The target was a pyridoxamine 5'-phosphate oxidase family protein from Bacteroidota, possibly a single domain of it.

Target sequence: MKYISTKPEITKEMLSGMQGVIPSTLSTASKDGIPNVTFISQMFYVDSRHVALSFQFMNKTWRNLQENPVATAIITSPDTFSMWKVKLRYLEIQTEGPIFEQMEMQLMAITSMMKIKIDFVIKAALICKVESVEVIYEGE

Starting nanobody (VHH), numbered sequentially along the chain: EVQLVESGGGQVETGGSLRLSCQASGSTDSIGYSAWFRQRPGKEREFVATITRDFGLTTYGSSVKGRFTISRDNAKSTVYLQMNSLKPEDTAVYYCYAWQDILESWGQGTQVTVSS

A model of the two together, with the target as the first chain:
């Protein structure tokens, strides 16, 4: 048994798994416990204890987070296939400012580089606190 | 809460260089996310650059990329903005910004004036 749970911090190894090369999942639930799972296009690093999620607005995930701020994400490194379970708590929404603008720029770079013909428009950055990080699988 | 104190503003000729400093003080763990904004005369405040404490990840606004460099000195709790190849269009009040656990702090701003 190598490593299971650590400080609730994003590590450098996790960064490559947050860029959307391998889509991350996000699980949320309503206040009544009705679950929802979706893919997220980007999990943006803010600092070691905070990430921002990019959303297309007006979806079930966003509604769930407004009434129940806890979410769980699974991220996968495209380099090593290591996998982490990250527990998040929604804190605030940003539609402008440094974090939002960086997420917009990163999405534009990704879609341009991959030649994706889609209407992915980031409308908001959902700032979340990292509450726990658990190693699901150590790659390589 | 964190207080931010900016310094290094002033007047410089076109093509010159200037280095802004933003020193953080107060209660806190280190600031994890820092940025510079500027407000040019008659314009809305605009993004200039960001840097994270961990991993040193940086991002720049398109109008300054390649000319400005953001950096930090963790021991001094200070973030710097090195501004090279300055243009009259860079004349603005430059604001330091820090984000920590949903609390945001702004400096009072420092004037940079680039003369022709």
């Amino acid at each position: 048994m190598k490593y299971i749970s650590t400080k609730p911090e994003i590590t450098k190894e996790m960064l490559s798994g947050m860029q959307g090369v391998i889509p991350s999942t996000l699980s949320t639930a309503s206040k009544d416990g009705i679950p929802n799972v979706t893919f997220i296009s980007q999990m943006f690093y803010v600092d070691s204890r905070h990430v921002a999620l990019s959303f297309q607005f007006m979806n079930k995930t966003w509604r769930n987070l407004q009434e129940n701020p806890v979410a769980t994400a699974i991220i996968t490194s495209p380099d090593t296939f290591s996998m982490w379970k990250v527990k998040l708590r929604y804190l605030e929404i940003q539609t402008e400012g440094p974090i939002f603008e960086q997420m917009e720029m990163q999405l534009m770079a990704i879609t341009s580089m991959m030649k994706i013909k889609i209407d992915f428009v980031i409308k908001a950055a959902l700032i979340c606190k990292v509450e726990s990080v658990e190693v699901i699988y150590e790659g390589e | 809460e964190v207080q931010l104190v900016e310094s290094g503003g002033g007047q410089v000729e076109t093509g010159g260089s200037l280095r802004l400093s933003c020193q953080a003080s107060g209660s806190t763990d280190s600031i994890g996310y820092s940025a510079w904004f500027r407000q040019r005369p008659g314009k809305e405040r605009e993004f200039v650059a960001t840097i994270t404490r961990d991993f040193g990840l940086t991002t720049y606004g398109s109008s300054v990329k390649g000319r400005f460099t953001i950096s930090r000195d963790n021991a001094k709790s200070t973030v710097y903005l090195q501004m090279n190849s300055l243009k009259p269009e860079d004349t603005a009040v430059y604001y330091c910004y820090a984000w920590q656990d949903i609390l945001e702090s702004w400096g009072q701003g420092t004037q940079v004036t680039v003369s022709s």

All structures and binding effects described here were computed, not measured.

The first round made the edit I102G in CDR3, where the binder's Ile102 rested against target Leu91. Introducing it raised the predicted affinity, and the variant became the reference. Gly102 only grazed target Glu92, and binder Thr59 stopped packing against target Gln102. These contacts did not explain the gain, though glycine may have let the loop settle more easily.

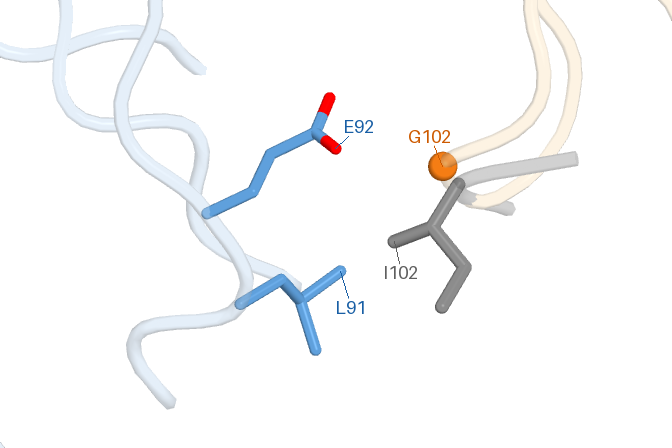
I102G beside target Leu91 and Glu92, with the old side chain in gray, the new one in orange and target residues in blue. Throughout, dashed lines are the polar contacts of just the one model drawn; the text counts only contacts that most of the models share.

Round two tried G32S/F55E. Gly32 in CDR1 brushed target Val46 and Asp47, while Phe55 in CDR2 lay against target Thr11, Lys12, Leu15 and Tyr45. Predicted binding moved sharply downward, and the pair was dropped. No reliable pose emerged. A carboxylate would plausibly suit the leucine and tyrosine poorly, but the two edits could not be separated.

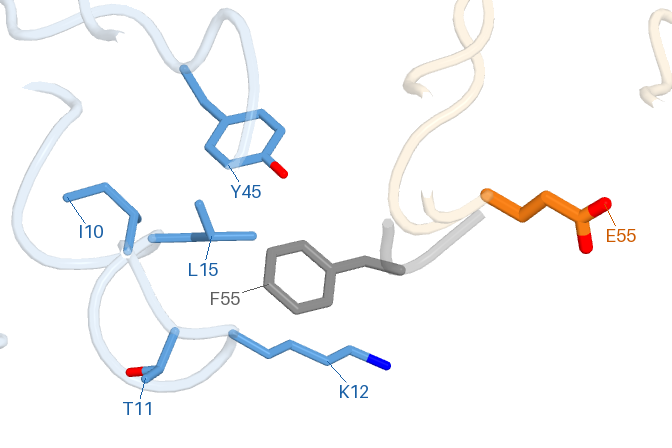
F55E, laid onto the earlier design's pose, with target Ile10, Thr11, Lys12, Leu15 and Tyr45.

Round three tested D54N at a CDR2 aspartate that hydrogen-bonded to target Ser48. Given this edit, the binder was expected to bind far worse, and the reference stood. The complex could not be modelled with confidence. Asparagine has nearly the same shape, so the charge or the second acceptor oxygen of aspartate probably mattered.

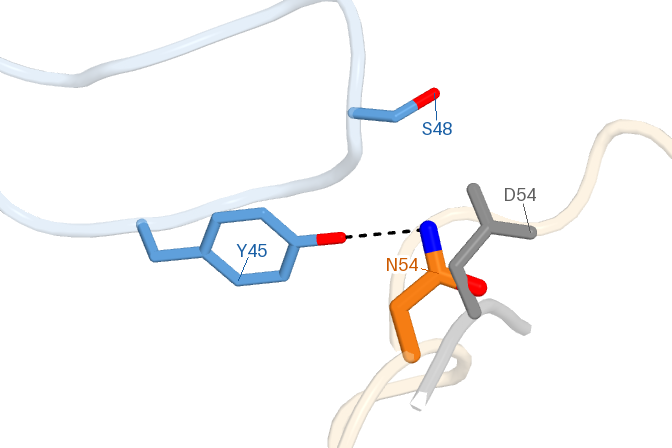
D54N with target Tyr45 and Ser48.

Round four combined G32S/Y97L, changing the glycine near target Val46 and Asp47 and a CDR3 tyrosine that lay on target Pro98. Following these edits, the complex showed greatly impaired predicted binding, and neither was kept. The binder's placement became uncertain. Aromatic rings stack well on proline, which leucine cannot imitate, although the serine could equally have been responsible.

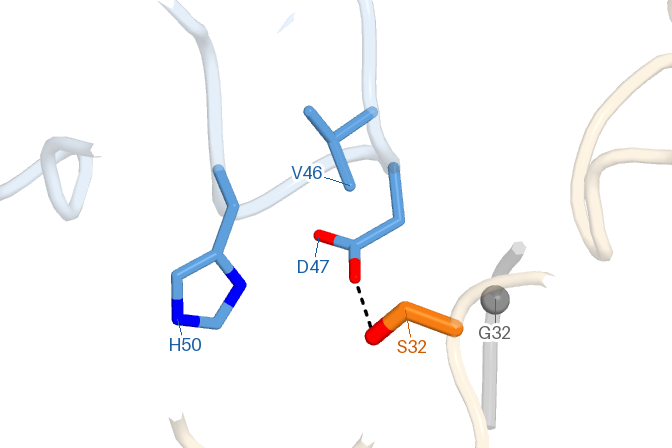
G32S with target Val46, Asp47 and His50.

In round five, L57M/D101T replaced a CDR2 leucine touching target Leu15 and Tyr45 and a CDR3 aspartate hydrogen-bonded to target His50. When they were applied, modelled binding weakened greatly, so the reference was retained. No dependable pose was found. Either a more flexible side chain on the nonpolar patch or the loss of the histidine's partner might have been the cause.

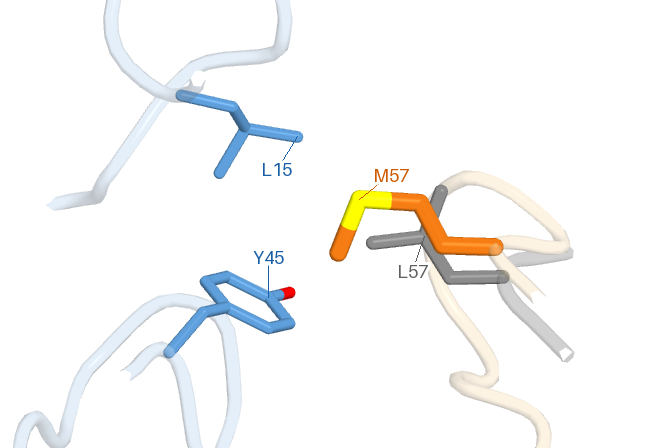
L57M with target Leu15 and Tyr45.

Round six made Y33L in CDR1, where the tyrosine sat against target Phe44 and Ile99. Introducing leucine lowered the predicted affinity, and the edit was discarded. With the pose now in doubt, the likeliest reading was that this site needed more reach or polarity than leucine offered.

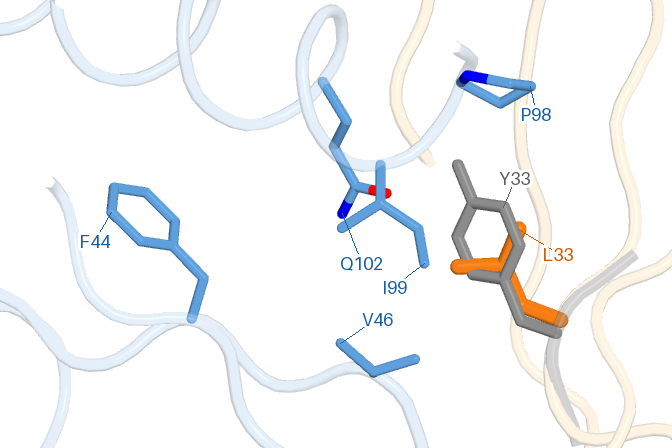
Y33L with target Phe44, Val46, Pro98, Ile99 and Gln102.

Round seven tried T50A/T59I in CDR2. Thr50 packed against target Gln102, which Thr59 only skimmed. The predicted direction was steeply downward, leaving the reference unchanged. The variant had no trustworthy pose. Removing two hydroxyls beside a glutamine may have deprived its amide of polar partners.

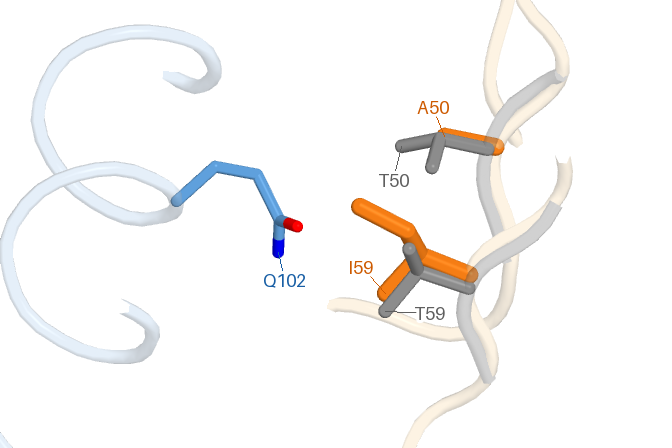
T50A/T59I, laid onto the earlier design's pose, with target Gln102.

Round eight made S30G/Y33R in CDR1. Ser30 lightly touched target Asp47, and Tyr33 lay against target Phe44 and Ile99. With these edits the binder was expected to bind far better, and it became the reference. Gly30 held no lasting contact, but Arg33 packed on target Phe44 and Val46 and hydrogen-bonded to the backbone of target Tyr45 and Val46, as well as to target Gln102. Binder Phe37 also gained contact with target Glu101, and binder Thr50 a hydrogen bond to target Gln102. A long side chain ending in several donors seemed well suited to the backbone carbonyls of this strand, though the glycine's share was unknown.

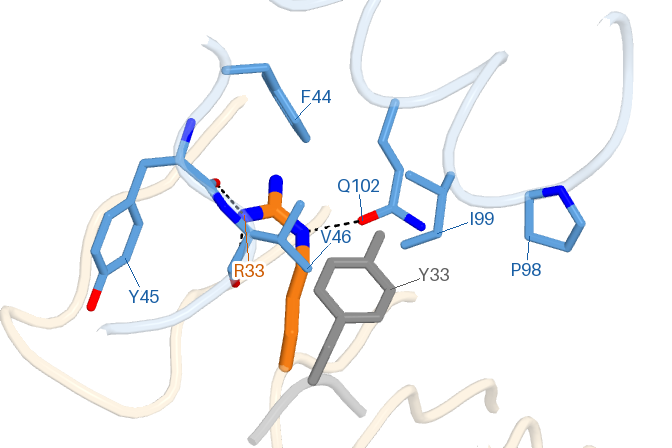
Y33R with target Phe44, Tyr45, Val46, Pro98, Ile99 and Gln102.

Round nine tested R33L/G102I, exchanging the arginine bonded to the target's strand and Gln102, and restoring isoleucine where Gly102 had no stable contact. Following these edits, predicted binding was severely impaired, and they were set aside. No convincing pose remained. Leucine could not supply the arginine's hydrogen bonds, but the isoleucine might also have contributed.

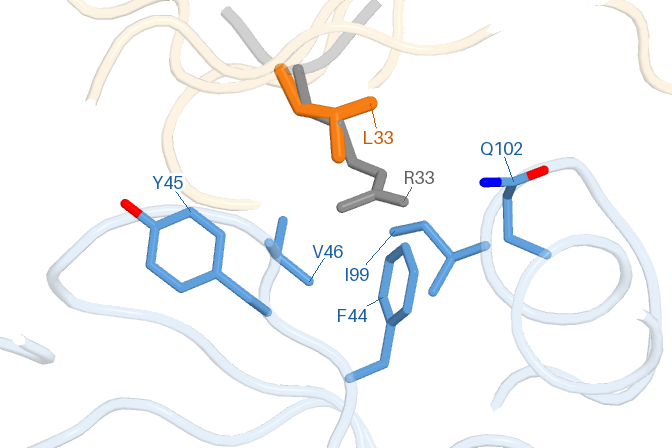
R33L with target Phe44, Tyr45, Val46, Ile99 and Gln102.

Round ten applied R33L alone to the same arginine, with its contacts to target Phe44, Tyr45, Val46 and Gln102. Modelled binding weakened greatly, and Arg33 stayed. The pose was again unresolved. This edit was thus sufficient for a large loss, suggesting that nonpolar packing could not replace the hydrogen bonds.

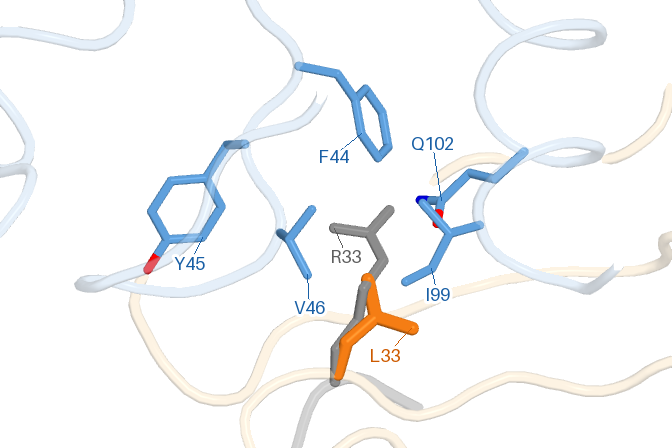
R33L with target Phe44, Tyr45, Val46, Ile99 and Gln102.

Round eleven paired R33H/E104L, altering that hydrogen-bonding arginine and a CDR3 glutamate at the fringe of target Gln94 and Pro98. Introducing them sharply lowered the predicted affinity, and the reference held. The binder could not be placed reliably. Histidine is polar but probably too short to bridge the same partners, while the effect of Leu104 was not isolated.

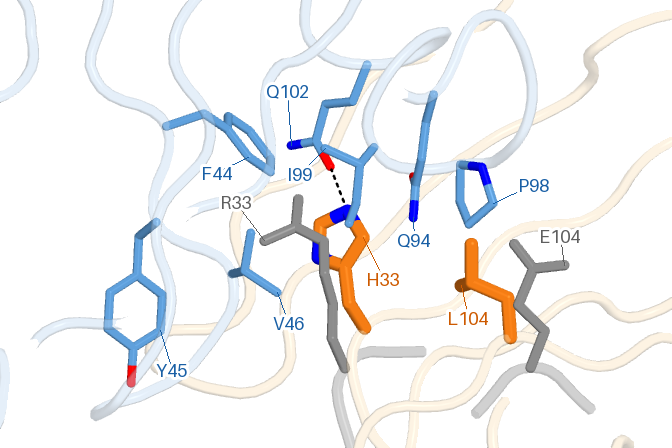
R33H/E104L with target Phe44, Tyr45, Val46, Gln94, Pro98, Ile99 and Gln102.

Round twelve made E104R, reversing the charge of the glutamate that brushed target Gln94 and Pro98. Predicted binding went far downward, and the edit was not kept. Arg104 nonetheless packed against target Gln94 and formed a salt bridge with target Glu96, and binder Trp99 gained a hydrogen bond to target Glu92. Meanwhile binder Phe37 lost target Glu101, and binder Leu57 lost target Leu15. The new polar contacts may have come at the price of a poorer overall fit.

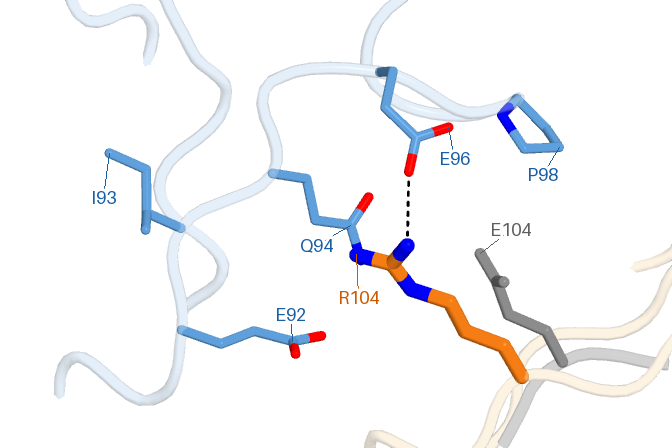
E104R with target Glu92, Ile93, Gln94, Glu96 and Pro98.

Round thirteen tried D54G at the aspartate bonded to target Ser48. Given glycine, the binder was expected to bind far worse, so Asp54 remained. Gly54 merely grazed target Tyr45, and the hydrogen bond was gone. Together with the asparagine result, this pointed to a need for the carboxylate itself.

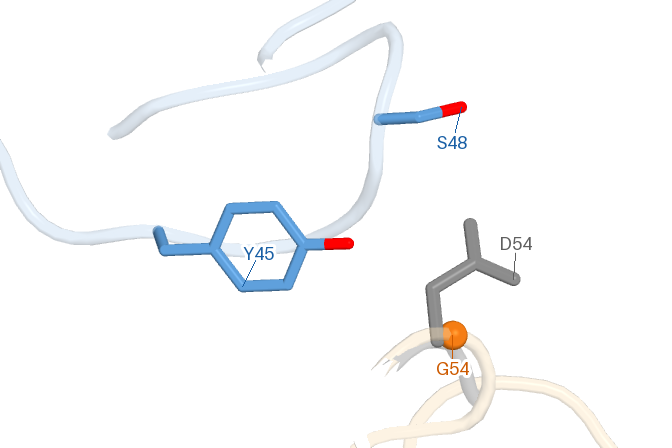
D54G with target Tyr45 and Ser48.

Round fourteen tested T59Y, where the threonine now rested on target Met105. Following the edit, the complex showed much poorer predicted binding, and the reference was kept. Tyr59 packed against target Gln106 instead. The ring was perhaps too large to sit against the methionine on this helix.

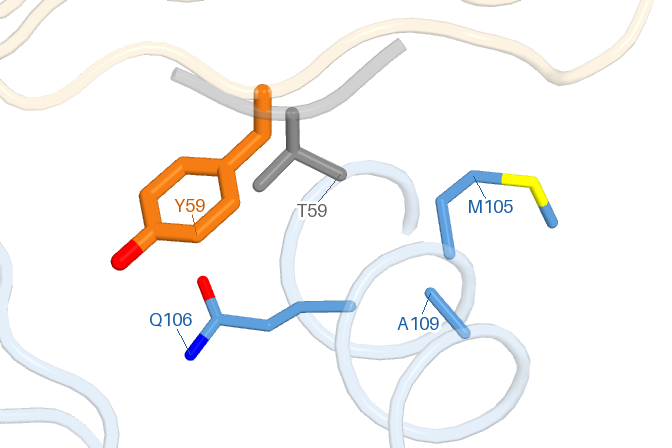
T59Y with target Met105, Gln106 and Ala109.

Round fifteen combined S34M/L103K. Ser34 in CDR1 just reached target Gln102, and Leu103 in CDR3 had no persistent contact. When both were applied, modelled binding strengthened, and the variant became the reference. Neither new side chain touched the target consistently, but binder Phe47 gained a backbone hydrogen bond to target Glu101, and binder Thr59 added packing on target Gln106. The benefit was presumably indirect and could not be assigned to either edit.

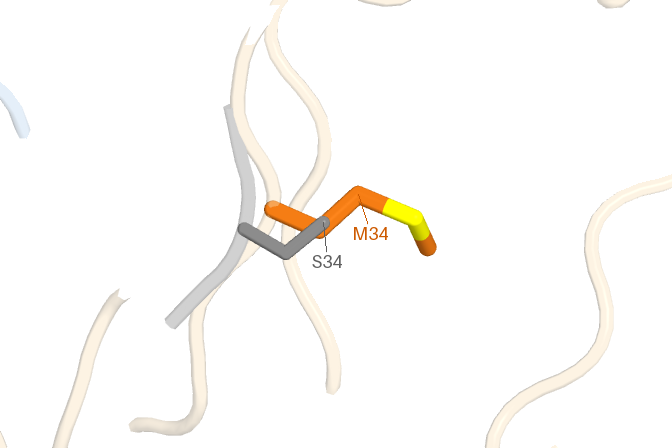
Close-up of S34M, with no target residue near enough to be drawn.

Round sixteen made F55Q at the ring lying against target Thr11, Lys12, Leu15 and Tyr45. Introducing glutamine greatly lowered the predicted affinity, and Phe55 was retained. Gln55 still reached all of these except Thr11. Similar neighbors evidently did not mean similar packing, and this patch probably preferred a broad nonpolar ring to a polar side chain, consistent with the earlier glutamate variant.

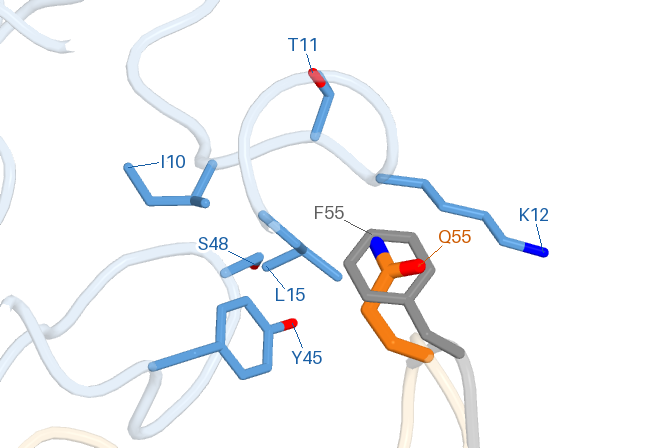
F55Q with target Ile10, Thr11, Lys12, Leu15, Tyr45 and Ser48.

Round seventeen tried G32S/R33Y. Gly32 lay at the edge of target Val46 and Asp47, while Arg33 touched target Phe44 and bonded to the strand backbone and target Gln102. The predicted direction was strongly downward, and both edits were dropped. No credible pose was obtained. Tyrosine could not reproduce arginine's array of donors. Every variant with Ser32 had also fared badly, although that edit never appeared alone.

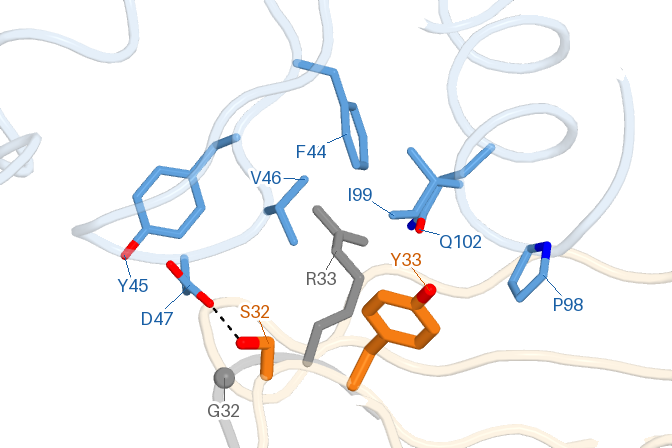
G32S/R33Y with target Phe44, Tyr45, Val46, Asp47, Pro98, Ile99 and Gln102.

Round eighteen tested G30Y/W99S. Gly30 skimmed target Asp47, whereas Trp99 in CDR3 packed against target Val46, His50, Ile99 and Ile127 and hydrogen-bonded to target Asp47. With these edits the binder was expected to bind worse, and the reference stood. Tyr30 packed on target Asp47 and Arg49 and bonded to the backbone of target Ser48, but Ser99 kept only a faint contact with target Val46. Binder Phe37 and Phe47 lost their links to target Glu101, and binder Thr50 its hydrogen bond to target Gln102. The tyrosine's new contacts probably could not offset the missing indole.

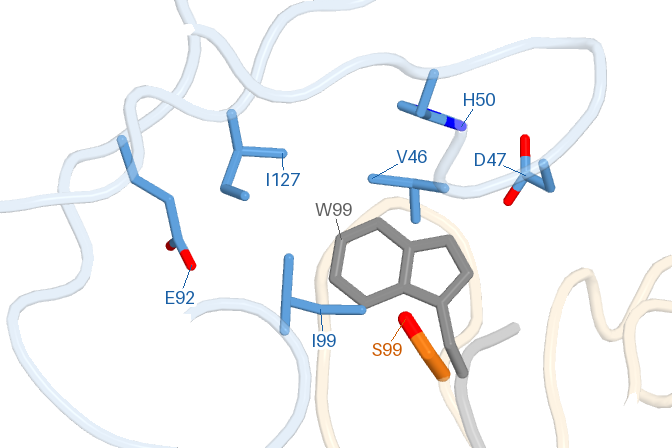
W99S with target Val46, Asp47, His50, Glu92, Ile99 and Ile127.

The best design was therefore the reference from round fifteen, carrying S30G/Y33R/S34M/I102G/L103K. It had a confidently modelled interface and was predicted to bind far better than the starting nanobody.

Final sequence: EVQLVESGGGQVETGGSLRLSCQASGSTDGIGRMAWFRQRPGKEREFVATITRDFGLTTYGSSVKGRFTISRDNAKSTVYLQMNSLKPEDTAVYYCYAWQDGKESWGQGTQVTVSS

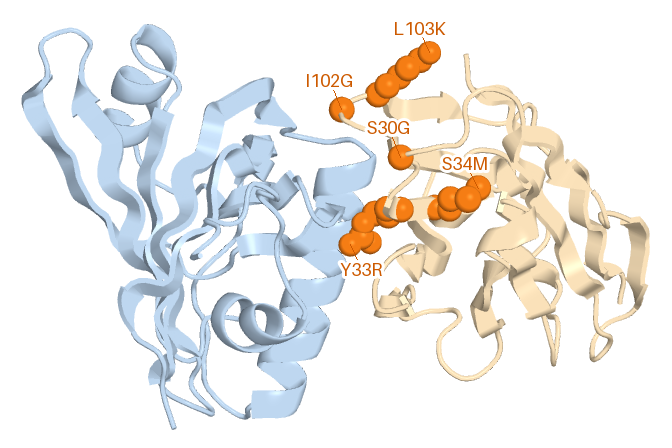
The whole final complex, with the target in pale blue, the binder in pale orange and the side chains that differ from the start as orange spheres.

The predictions favored a binder with arginine at position 33, long enough to donate hydrogen bonds to both the backbone of target Tyr45 and Val46 and to target Gln102. In CDR2 they favored a carboxylate at 54 for target Ser48, a nonpolar ring at 55 over target Leu15 and Tyr45, and a compact threonine at 59 beside target Met105. Glycine was preferred to isoleucine at binder position 102.

Support was less direct for the binder's Trp99 in the largely nonpolar patch around target Val46 and Ile127, Tyr97 on target Pro98, Leu57 on target Leu15 and Tyr45, Thr50 at target Gln102, and Gly32, since each was changed only alongside another residue. The binder's framework completed the modelled interface, with Phe37, Phe47 and Trp106 against the target helix running from Pro98 to Met105, and Arg45 in a salt bridge with target Glu101.

The predictions argued against leucine at binder position 33, loss of the charge at 54, polar side chains at 55, a bulky ring at 59 and arginine at 104. New contacts at the rim, even a salt bridge, were not favored when established contacts were lost with them.